Designing a Minibinder against the DUF5071 Domain-Containing Protein of Clostridia

Target, DUF5071 domain-containing protein from Clostridia: MTSLRDLIPKHKFDNSTIDQLCKLIDNEIEPIIFDLLKWLQDYNWPIAKDILPVVVLHQSIAMPHILTILQGNDIMWKYWVIKLMIPYLIYPNKQLVKSELERLSSLEIINEDIREIVNLSKDSLHFTIPDKHN
Binder, starting design: MDEIELRLNLFRLRRFLKKNGKKYPELAKEAEEVLYNYSKFYVSYSPDNPPIPSEEFIQKLESVVEKVEKQ

Co-folded model of the target and the binder:
Amino acid sequence: MTSLRDLIPKHKFDNSTIDQLCKLIDNEIEPIIFDLLKWLQDYNWPIAKDILPVVVLHQSIAMPHILTILQGNDIMWKYWVIKLMIPYLIYPNKQLVKSELERLSSLEIINEDIREIVNLSKDSLHFTIPDKHN
Amino acid sequence: MDEIELRLNLFRLRRFLKKNGKKYPELAKEAEEVLYNYSKFYVSYSPDNPPIPSEEFIQKLESVVEKVEKQ
Repeated sequence: MTSLRDLIPKHKFDNSTIDQLCKLIDNEIEPIIFDLLKWLQDYNWPIAKDILPVVVLHQSIAMPHILTILQGNDIMWKYWVIKLMIPYLIYPNKQLVKSELERLSSLEIINEDIREIVNLSKDSLHFTIPDKHN
Repeated sequence: MDEIELRLNLFRLRRFLKKNGKKYPELAKEAEEVLYNYSKFYVSYSPDNPPIPSEEFIQKLESVVEKVEKQ
């Protein structure tokens, strides 16, 4: 039996465990979901494209970690999470990140890196608006 | 240079190439070379155990980033 931690990709081209990861339910994958999210730190890594659907599928257990990423100092990690995951969150999970997106959208723009985060966060707030006729 | 700064600098090169690469073809070539060396040199890169970049790679990366950020 492969241990759970052995399913974490070992390098940027390691897609050997993706089929197994896709079969896990929330309770089974939860102990490694943060380690999987680390593979979104650069979406130019080939493995990131395979990991994205897995972490989106398990978004409910990923939400505390997504908040940690948005609150942290890794600008590129939060850029990719906002760009790639936020649009695919179900509405209740979009509400969990709303105040953090508001904070990020209000940052003082001191350089182009921050400008991109601010603009991306502003665009992403549109995904948090419920349909008028729920 | 820690790994967070490394990834930010690589992103800065990719941003330059997308927005300004055609305007500055010689600088674009330098940026593409750094990105190519990163992709080739760091095949076994892992976020949990990132390899230590060589001093030569870091010096080249910093030099090119400084140039692209002036544009």
Every structure and outcome below was computed with a predictive model, not measured in a laboratory.

1. The first variant carried Ile4Glu/Lys19Arg, both in the binder's first helix. In the starting design, which served as the first running best, Ile4 lay against the target's Asp74, and Lys19 formed salt bridges with the target's Glu112 and Glu116. The pair is predicted to strengthen binding, and it became the running best. Arg19 kept both salt bridges. Glu4 still rested on Asp74 but brought a like charge close to it, so the contacts do not explain the gain.

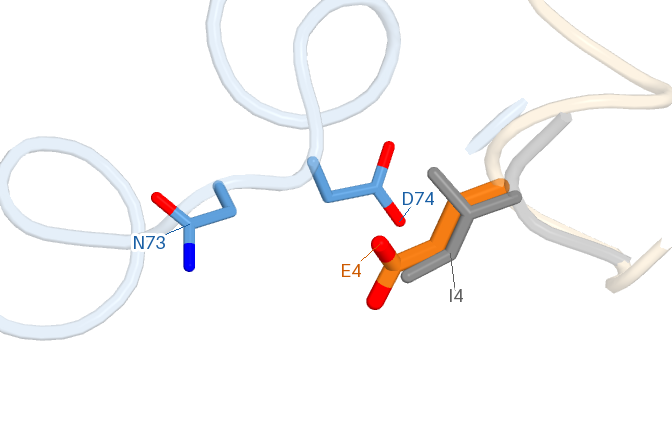
Close-up of Ile4Glu near the target's Asn73 and Asp74, with the old side chain in gray, the new one in orange and the target's residues in blue. Here and below, any dashes link polar atoms that lie close in one sampled model; the description keeps to bonds found in a majority of the models.

2. The next variant combined Glu4Ser/Leu8Phe/Tyr38Phe/Val43Glu. Glu4 sat beside the target's Asp74, while Leu8, also in the first helix, covered Ile75, Met76 and Asp113. Tyr38 in the second helix hydrogen-bonded to the target's Trp45, and Val43 in the following loop rested on Phe13. Predicted binding was greatly reduced, and the running best stood. The model gave no trustworthy placement for the new side chains. One possible factor is that phenylalanine lacks the hydroxyl with which Tyr38 could hydrogen-bond, but four substitutions changed together.

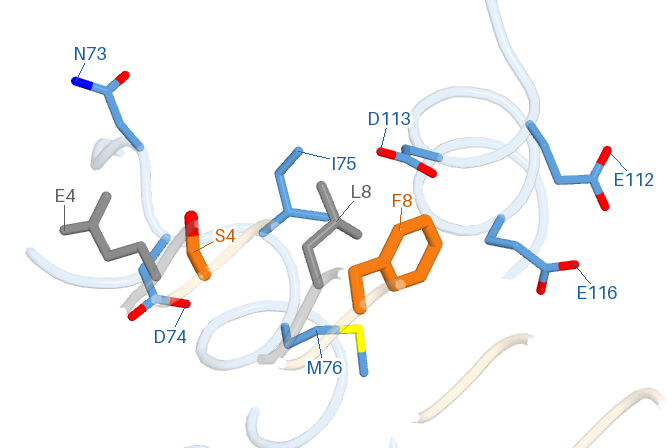
Close-up of Leu8Phe and Glu4Ser, with the target's Asn73, Asp74, Ile75, Met76, Glu112, Asp113 and Glu116.

3. Arg14Asn/Pro47Arg came next. Arg14, in the first helix, paired with the target's Asp42 and lay along Asn44; Pro47, in the loop, sat against Trp39. This variant is predicted to weaken binding by a wide margin, so it was not carried forward. Its interface could not be modelled reliably. Asparagine has no charge to offer Asp42, which may account for part of the loss, although the share due to Pro47Arg cannot be separated.

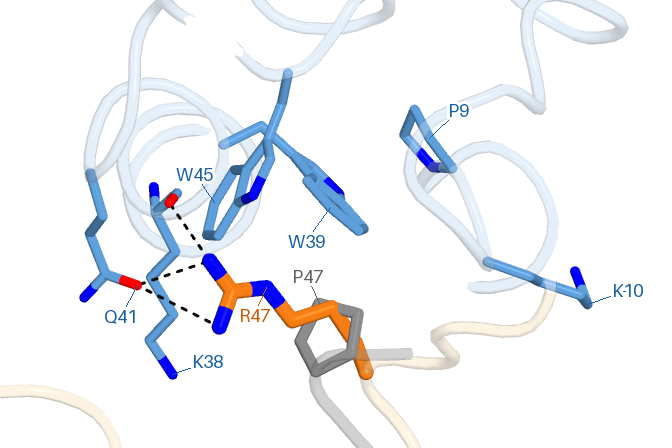
Close-up of Pro47Arg, with the target's Pro9, Lys10, Lys38, Trp39, Gln41 and Trp45.

4. Leu8Lys/Arg19Ile/Tyr38His/Val43Phe altered four contacting positions. In the running best, Leu8 covered the target's Ile75, Met76 and Asp113, Arg19 bridged Glu112 and Glu116, Tyr38 hydrogen-bonded to Trp45, and Val43 touched Phe13. The combination is predicted to impair binding severely, leaving the running best in place. No new contact could be assigned with confidence. Isoleucine cannot form salt bridges with the two glutamates, a likely contributor, but not one that this variant isolates.

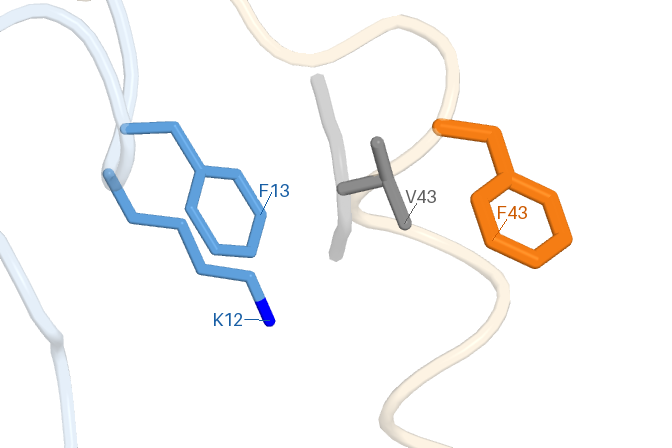
Close-up of Val43Phe laid onto the earlier design's pose, with the target's Lys12 and Phe13.

5. Arg14Tyr/Arg19Lys/Ser39Asp/Val68Ile spanned all three helices. Arg14 paired with the target's Asp42 and Arg19 with Glu112 and Glu116; Ser39, in the second helix, only grazed Lys12, and Val68, in the third, had no steady target contact. Predicted binding fell sharply, and the running best was retained. The new side chains had no dependable positions. Lysine preserves the charge at position 19, whereas tyrosine removes it at 14, so a lost pairing with Asp42 is a plausible, unproven reason.

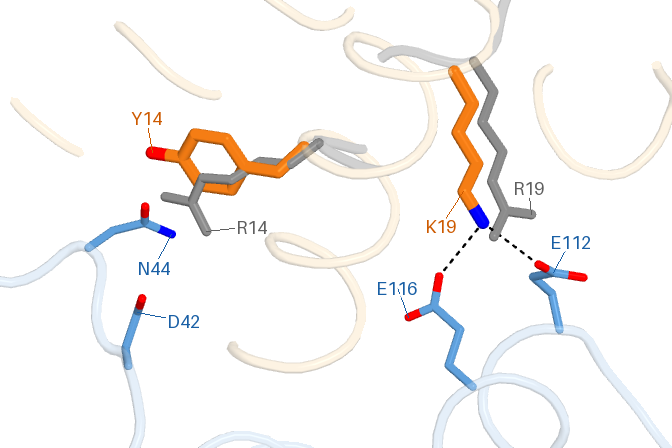
Close-up of Arg19Lys and Arg14Tyr, with the target's Asp42, Asn44, Glu112 and Glu116.

6. Glu3Asp/Glu32Lys/Ser44Asp/Asp48Ser worked mostly at the margins. Glu3, Glu32 and Asp48 had no steady contact with the target in the running best, and Ser44, in the loop, made only light contact with His11. The variant is predicted to strengthen binding by a large margin, and all four substitutions were carried forward. Asp3 now brushed the target's Gln41, Asp44 stayed near His11, and Ser48 lightly touched Asp35 and Lys38; Lys32 remained without contact. Such slight changes do not explain so large a gain.

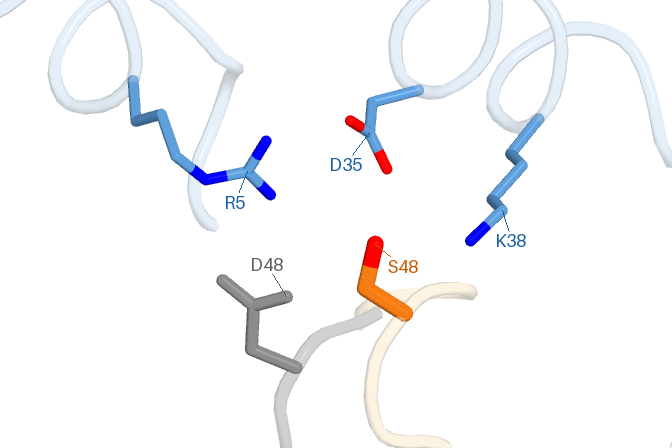
Close-up of Asp48Ser, with the target's Arg5, Asp35 and Lys38.

7. Arg12Trp/Asp44Thr paired a first-helix position with a loop position. Arg12 formed a salt bridge with the target's Asp113, while Asp44 made a glancing contact with His11. Binding is predicted to be much weaker, and the running best did not change. The model could not settle the altered interface. Tryptophan is bulky as well as uncharged, so it may fit poorly where the arginine lay beside Asp113, though Asp44Thr may also have contributed.

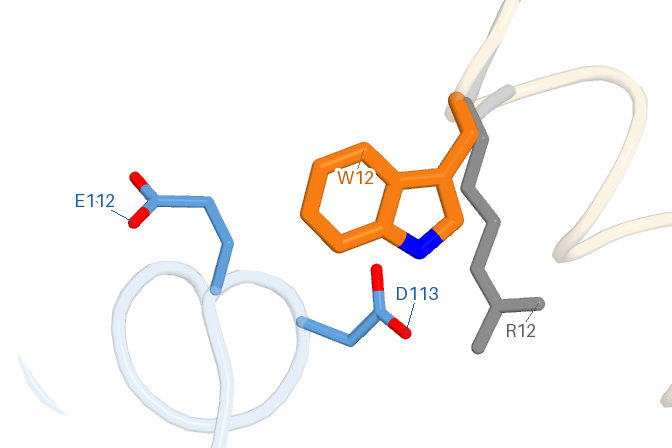
Close-up of Arg12Trp laid onto the earlier design's pose, with the target's Glu112 and Asp113.

8. Glu4Asn/Arg7Gln/Leu8Phe/Tyr45Phe changed three first-helix residues and one in the loop. Glu4 sat by the target's Asp74. Arg7 bridged that same aspartate while lying against Gln41, Trp45 and Met76. Leu8 covered Ile75, Met76 and Asp113, and Tyr45 rested on Trp45. The variant is predicted to impair binding heavily and was set aside. Its contacts remained unresolved. Glutamine is polar but neutral, so it cannot replace Arg7's salt bridge with Asp74, one likely cost among four simultaneous changes.

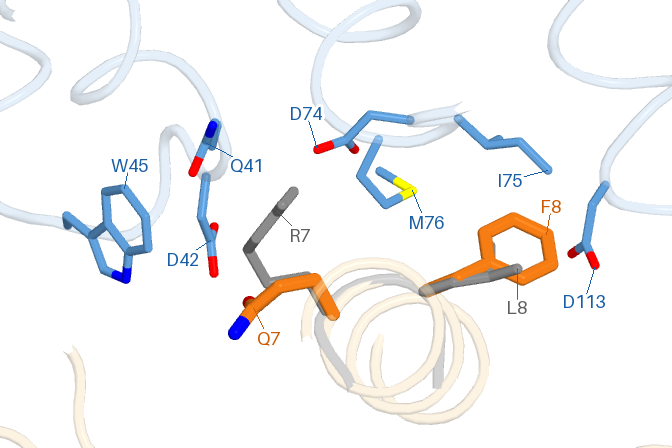
Close-up of Arg7Gln and Leu8Phe laid onto the earlier design's pose, with the target's Gln41, Asp42, Trp45, Asp74, Ile75, Met76 and Asp113.

9. Arg7Lys/Phe11Lys placed two lysines in the first helix. Arg7 had the contacts just described, and Phe11 lay against the target's Met76, Tyr79 and Glu116. Predicted binding was reduced by a large amount, and the running best was kept. No firm pose emerged for either lysine. Lysine retains the positive charge at position 7 but has no aromatic ring to cover Met76 and Tyr79 from position 11, which may be the greater loss; the pair does not prove it.

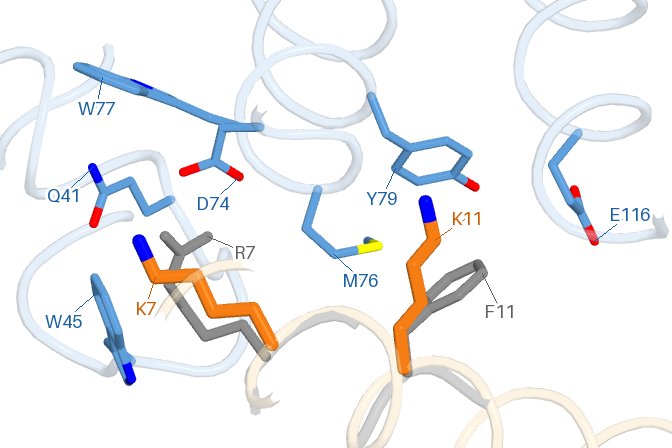
Close-up of Arg7Lys and Phe11Lys laid onto the earlier design's pose, with the target's Gln41, Trp45, Asp74, Met76, Trp77, Tyr79 and Glu116.

10. Arg12Leu/Arg19Ala replaced two arginines of the first helix. Arg12 was paired with the target's Asp113, and Arg19 with Glu112 and Glu116. The double substitution is predicted to weaken binding greatly, so both arginines stayed in the running best. The resulting interface was too uncertain to read. Removing two positive charges at once from a strongly acidic patch is a reasonable explanation, but it does not show how much each arginine matters.

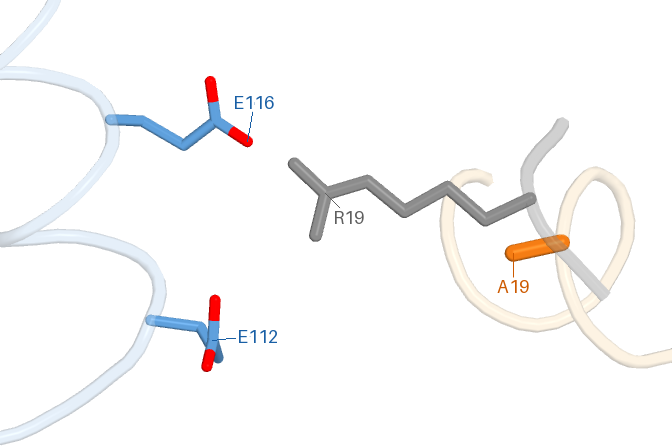
Close-up of Arg19Ala, with the target's Glu112 and Glu116.

11. Arg7Lys/Arg12Ala/Arg14Leu/Ser46Ile changed three arginines and a loop serine. Arg7 paired with the target's Asp74, Arg12 with Asp113 and Arg14 with Asp42, while Ser46 made slight contact with Lys10 and Trp39. A large drop in binding is predicted, and the running best was unaffected. None of the replacements could be positioned securely. Leucine cannot pair with Asp42, which probably hurt, yet the other three substitutions prevent a clear assignment.

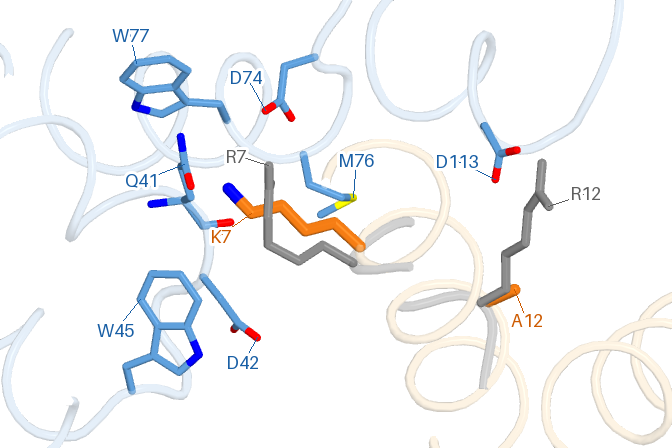
Close-up of Arg7Lys and Arg12Ala laid onto the earlier design's pose, with the target's Gln41, Asp42, Trp45, Asp74, Met76, Trp77 and Asp113.

12. Arg7Lys/Ser39Glu/Val43Glu/Ser46Asp added three acidic residues around a lysine. Arg7 bridged the target's Asp74 and lay against Gln41, Trp45 and Met76; Ser39 and Val43 touched Lys12 lightly, Val43 also reached His11, and Ser46 brushed Lys10 and Trp39. The variant is predicted to weaken binding, and the running best was retained. Yet Lys7 kept the old contacts and hydrogen-bonded to Gln41, Glu39 gained a salt bridge with Lys12, Glu43 rested on Phe13, and Asp46 changed little. The contacts therefore leave the loss unexplained.

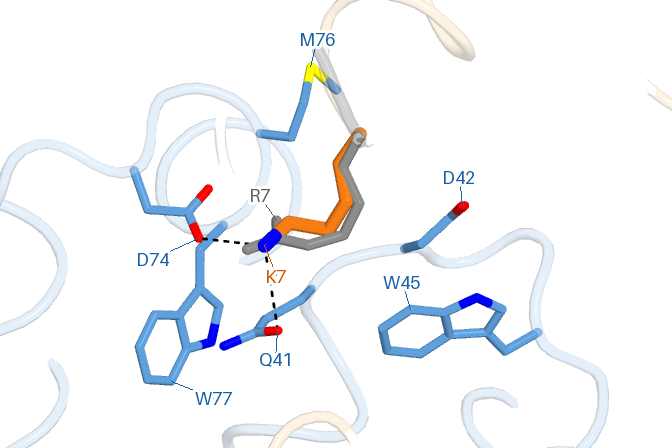
Close-up of Arg7Lys, with the target's Gln41, Asp42, Trp45, Asp74, Met76 and Trp77.

13. Glu4Lys/Tyr36Glu joined a contacting position in the first helix to one in the second helix. Glu4 lay against the target's Asp74 with a like charge close by, whereas Tyr36 had no steady target contact. Predicted binding is improved, and this variant became the running best. Lys4 rested on both Asn73 and Asp74, while Glu36 still made no steady contact. Replacing a negative charge with a positive one beside Asp74 is a likely reason, although the effect of Tyr36Glu was not isolated.

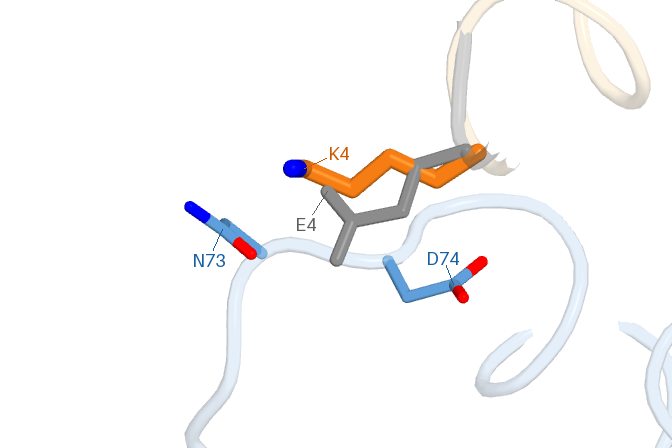
Close-up of Glu4Lys, with the target's Asn73 and Asp74.

14. Ser39Asn/Asp44Asn changed two residues at the edge of the interface. Ser39 grazed the target's Lys12, and Asp44 lightly touched Lys10 and His11. Predicted binding is essentially unchanged, so the running best was left as it was. Asn39 and Asn44 made the same slight contacts as their predecessors. The result is consistent with both positions being lightly engaged, at least for these small, polar replacements.

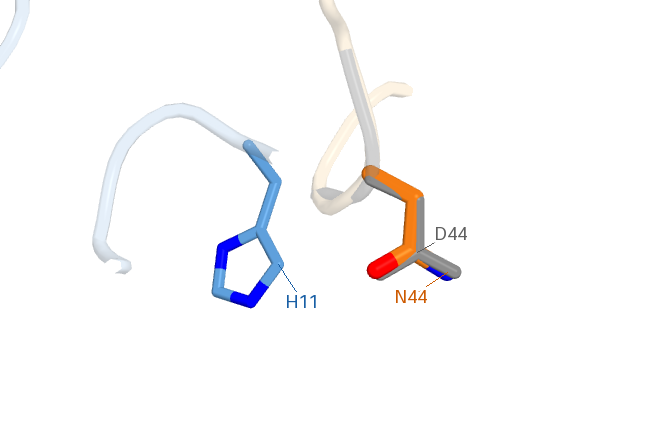
Close-up of Asp44Asn, with the target's His11.

15. Arg14Met/Val43Ala shortened or neutralized two contacts. Arg14 paired with the target's Asp42 and lay along Asn44, and Val43 rested on Phe13. The variant is predicted to impair binding by a large margin and was not adopted. Met14 merely brushed Asn44, and Ala43 had only light contact with His11, Lys12 and Phe13. Elsewhere, Arg7's side chain lost its hydrogen bond to the backbone of Gln41, and Phe11 lost its contact with Tyr79. Methionine's lack of charge probably contributed, but alanine's smaller size may have too.

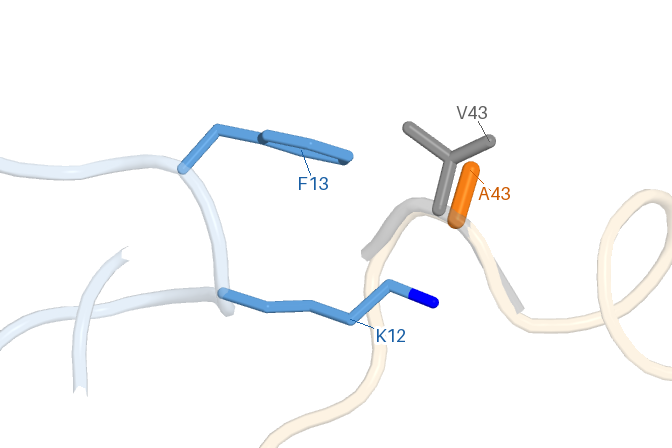
Close-up of Val43Ala, with the target's Lys12 and Phe13.

16. Arg12Val/Tyr45Phe tested the first helix and the loop together. Arg12 paired with the target's Asp113; Tyr45 rested on Trp45 and shared a backbone-to-backbone hydrogen bond with Lys12. Predicted binding held level, and the running best was not replaced. Val12 barely reached Asp113, while Phe45 lay against Lys12 and Trp45. The backbone hydrogen bonds of residues 42 and 45 to Lys12 were lost, but Arg15 gained contact with Glu116 and Ser48 a hydrogen bond to Lys38. Phenylalanine's retained aromatic ring may help explain the tolerance.

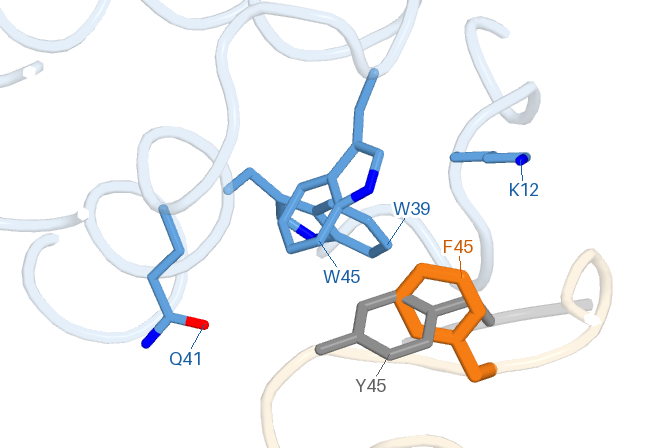
Close-up of Tyr45Phe, with the target's Lys12, Trp39, Gln41 and Trp45.

17. Tyr42Glu/Tyr45Leu replaced two loop tyrosines. The backbone of Tyr42 hydrogen-bonded to the target's Lys12, and Tyr45 rested on Trp45 while its backbone also met Lys12. Together the substitutions are predicted to weaken binding, so neither was kept. Glu42 formed a salt bridge with Lys12 and a hydrogen bond to Trp45, but Leu45 made only faint contacts with Lys10, His11, Lys12 and Trp39. Loss of the aromatic ring against Trp45 may outweigh the new salt bridge.

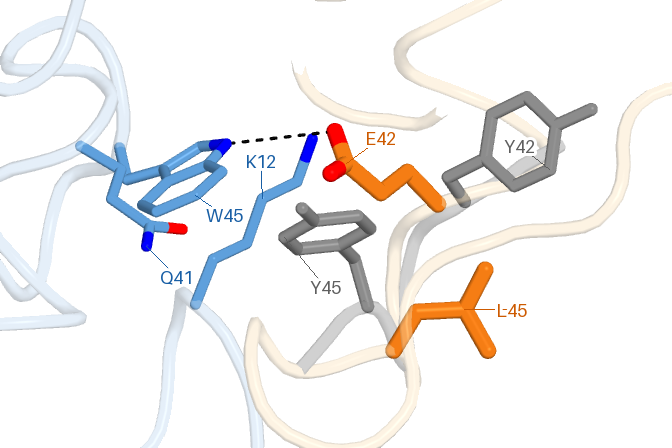
Close-up of Tyr45Leu and Tyr42Glu, with the target's Lys12, Gln41 and Trp45.

18. Arg7Glu/Pro47Ser reversed one charge and removed a proline. Arg7 bridged the target's Asp74, hydrogen-bonded to the backbone of Gln41 and lay against Gln41, Trp45 and Met76; Pro47 covered Lys38, Trp39 and Trp45. Predicted binding dropped steeply, and the running best stood. The whole pose shifted: Glu7 paired with Lys12 but came near the like-charged Asp42, Ser47 lost steady contact, and Leu8 left Ile75. Lys4 gained a salt bridge with Asp74. A negative charge suits the acidic surroundings of position 7 poorly, a probable but not isolated cause.

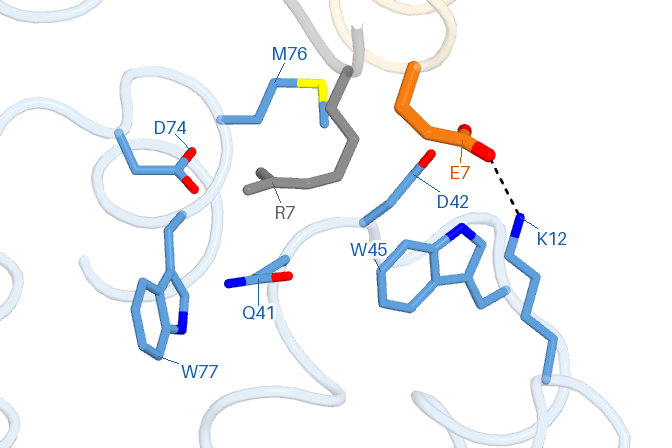
Close-up of Arg7Glu, with the target's Lys12, Gln41, Asp42, Trp45, Asp74, Met76 and Trp77.

19. Leu8Val/Phe11Leu/Tyr42Arg/Ser48Val altered two nonpolar first-helix residues and two loop residues. Leu8 covered the target's Ile75, Met76 and Asp113, Phe11 lay against Met76, Tyr79 and Glu116, the backbone of Tyr42 hydrogen-bonded to Lys12, and Ser48 lightly touched Asp35 and Lys38. The variant is predicted to weaken binding greatly and was rejected. Val8 made only light contact, Leu11 kept Met76 alone, Arg42 had no steady contact, and Val48 rested on Asp35. The smaller side chains at positions 8 and 11 probably cover less of the target's nonpolar surface.

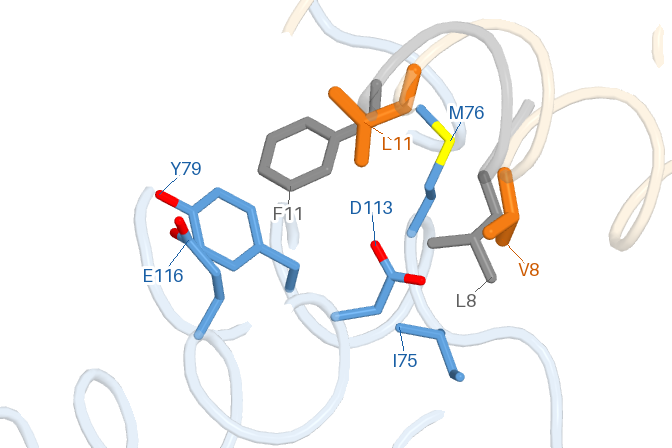
Close-up of Leu8Val and Phe11Leu, with the target's Ile75, Met76, Tyr79, Asp113 and Glu116.

The overall best was the Glu4Lys/Tyr36Glu variant, built on the substitutions carried forward earlier. It is predicted to bind far better than the starting design.

Binder, final design: MDDKELRLNLFRLRRFLKRNGKKYPELAKEAKEVLENYSKFYVDYSPSNPPIPSEEFIQKLESVVEKVEKQ

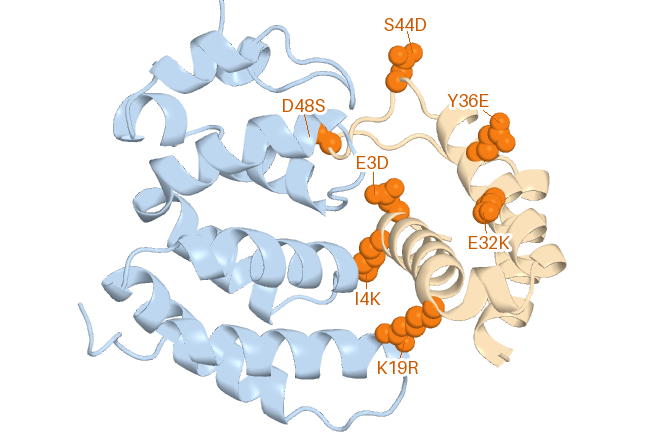
The whole final complex, with the target in pale blue, the binder in pale orange and the side chains that differ from the starting design as orange spheres.

What this target wants from a binder, according to the predictions, is a first helix that combines positive charge with nonpolar cover. Arg7, Arg14 and Arg19 face the target's Asp74, Asp42 and the Glu112/Glu116 pair, and every variant that replaced one of them lost predicted binding. Arginine is the favored choice at all three; lysine at 7 or 19 also appeared only in weaker variants, always in company. Arg15 contacts Glu112, Asp113 and Glu116 but was never varied. Arg12 is less clear: valine was tolerated alongside Tyr45Phe, while tryptophan, leucine and alanine appeared in much weaker combinations. At position 4, lysine is favored beside Asp74.

Between these charges, Leu8 and Phe11 cover Ile75, Met76 and Tyr79. The predictions favor keeping both: larger, smaller or charged replacements at 8, and lysine or leucine at 11, all accompanied large losses. In the loop, position 45 seems to want an aromatic ring against Trp45, and Pro47 is best kept against Lys38, Trp39 and Trp45. Val43 beside Phe13 also looks worth preserving, though its own contribution remains uncertain. Positions 39 and 44 accept asparagine.

The main things to avoid are negative charge near Asp42 and Asp74, neutral replacements for Arg14 or Arg19, and loss of nonpolar cover over Met76. Because every variant combined substitutions, these are preferences drawn from patterns, not effects proven one residue at a time. New contacts alone are also a poor guide, since some variants gained salt bridges and were still predicted to bind less well.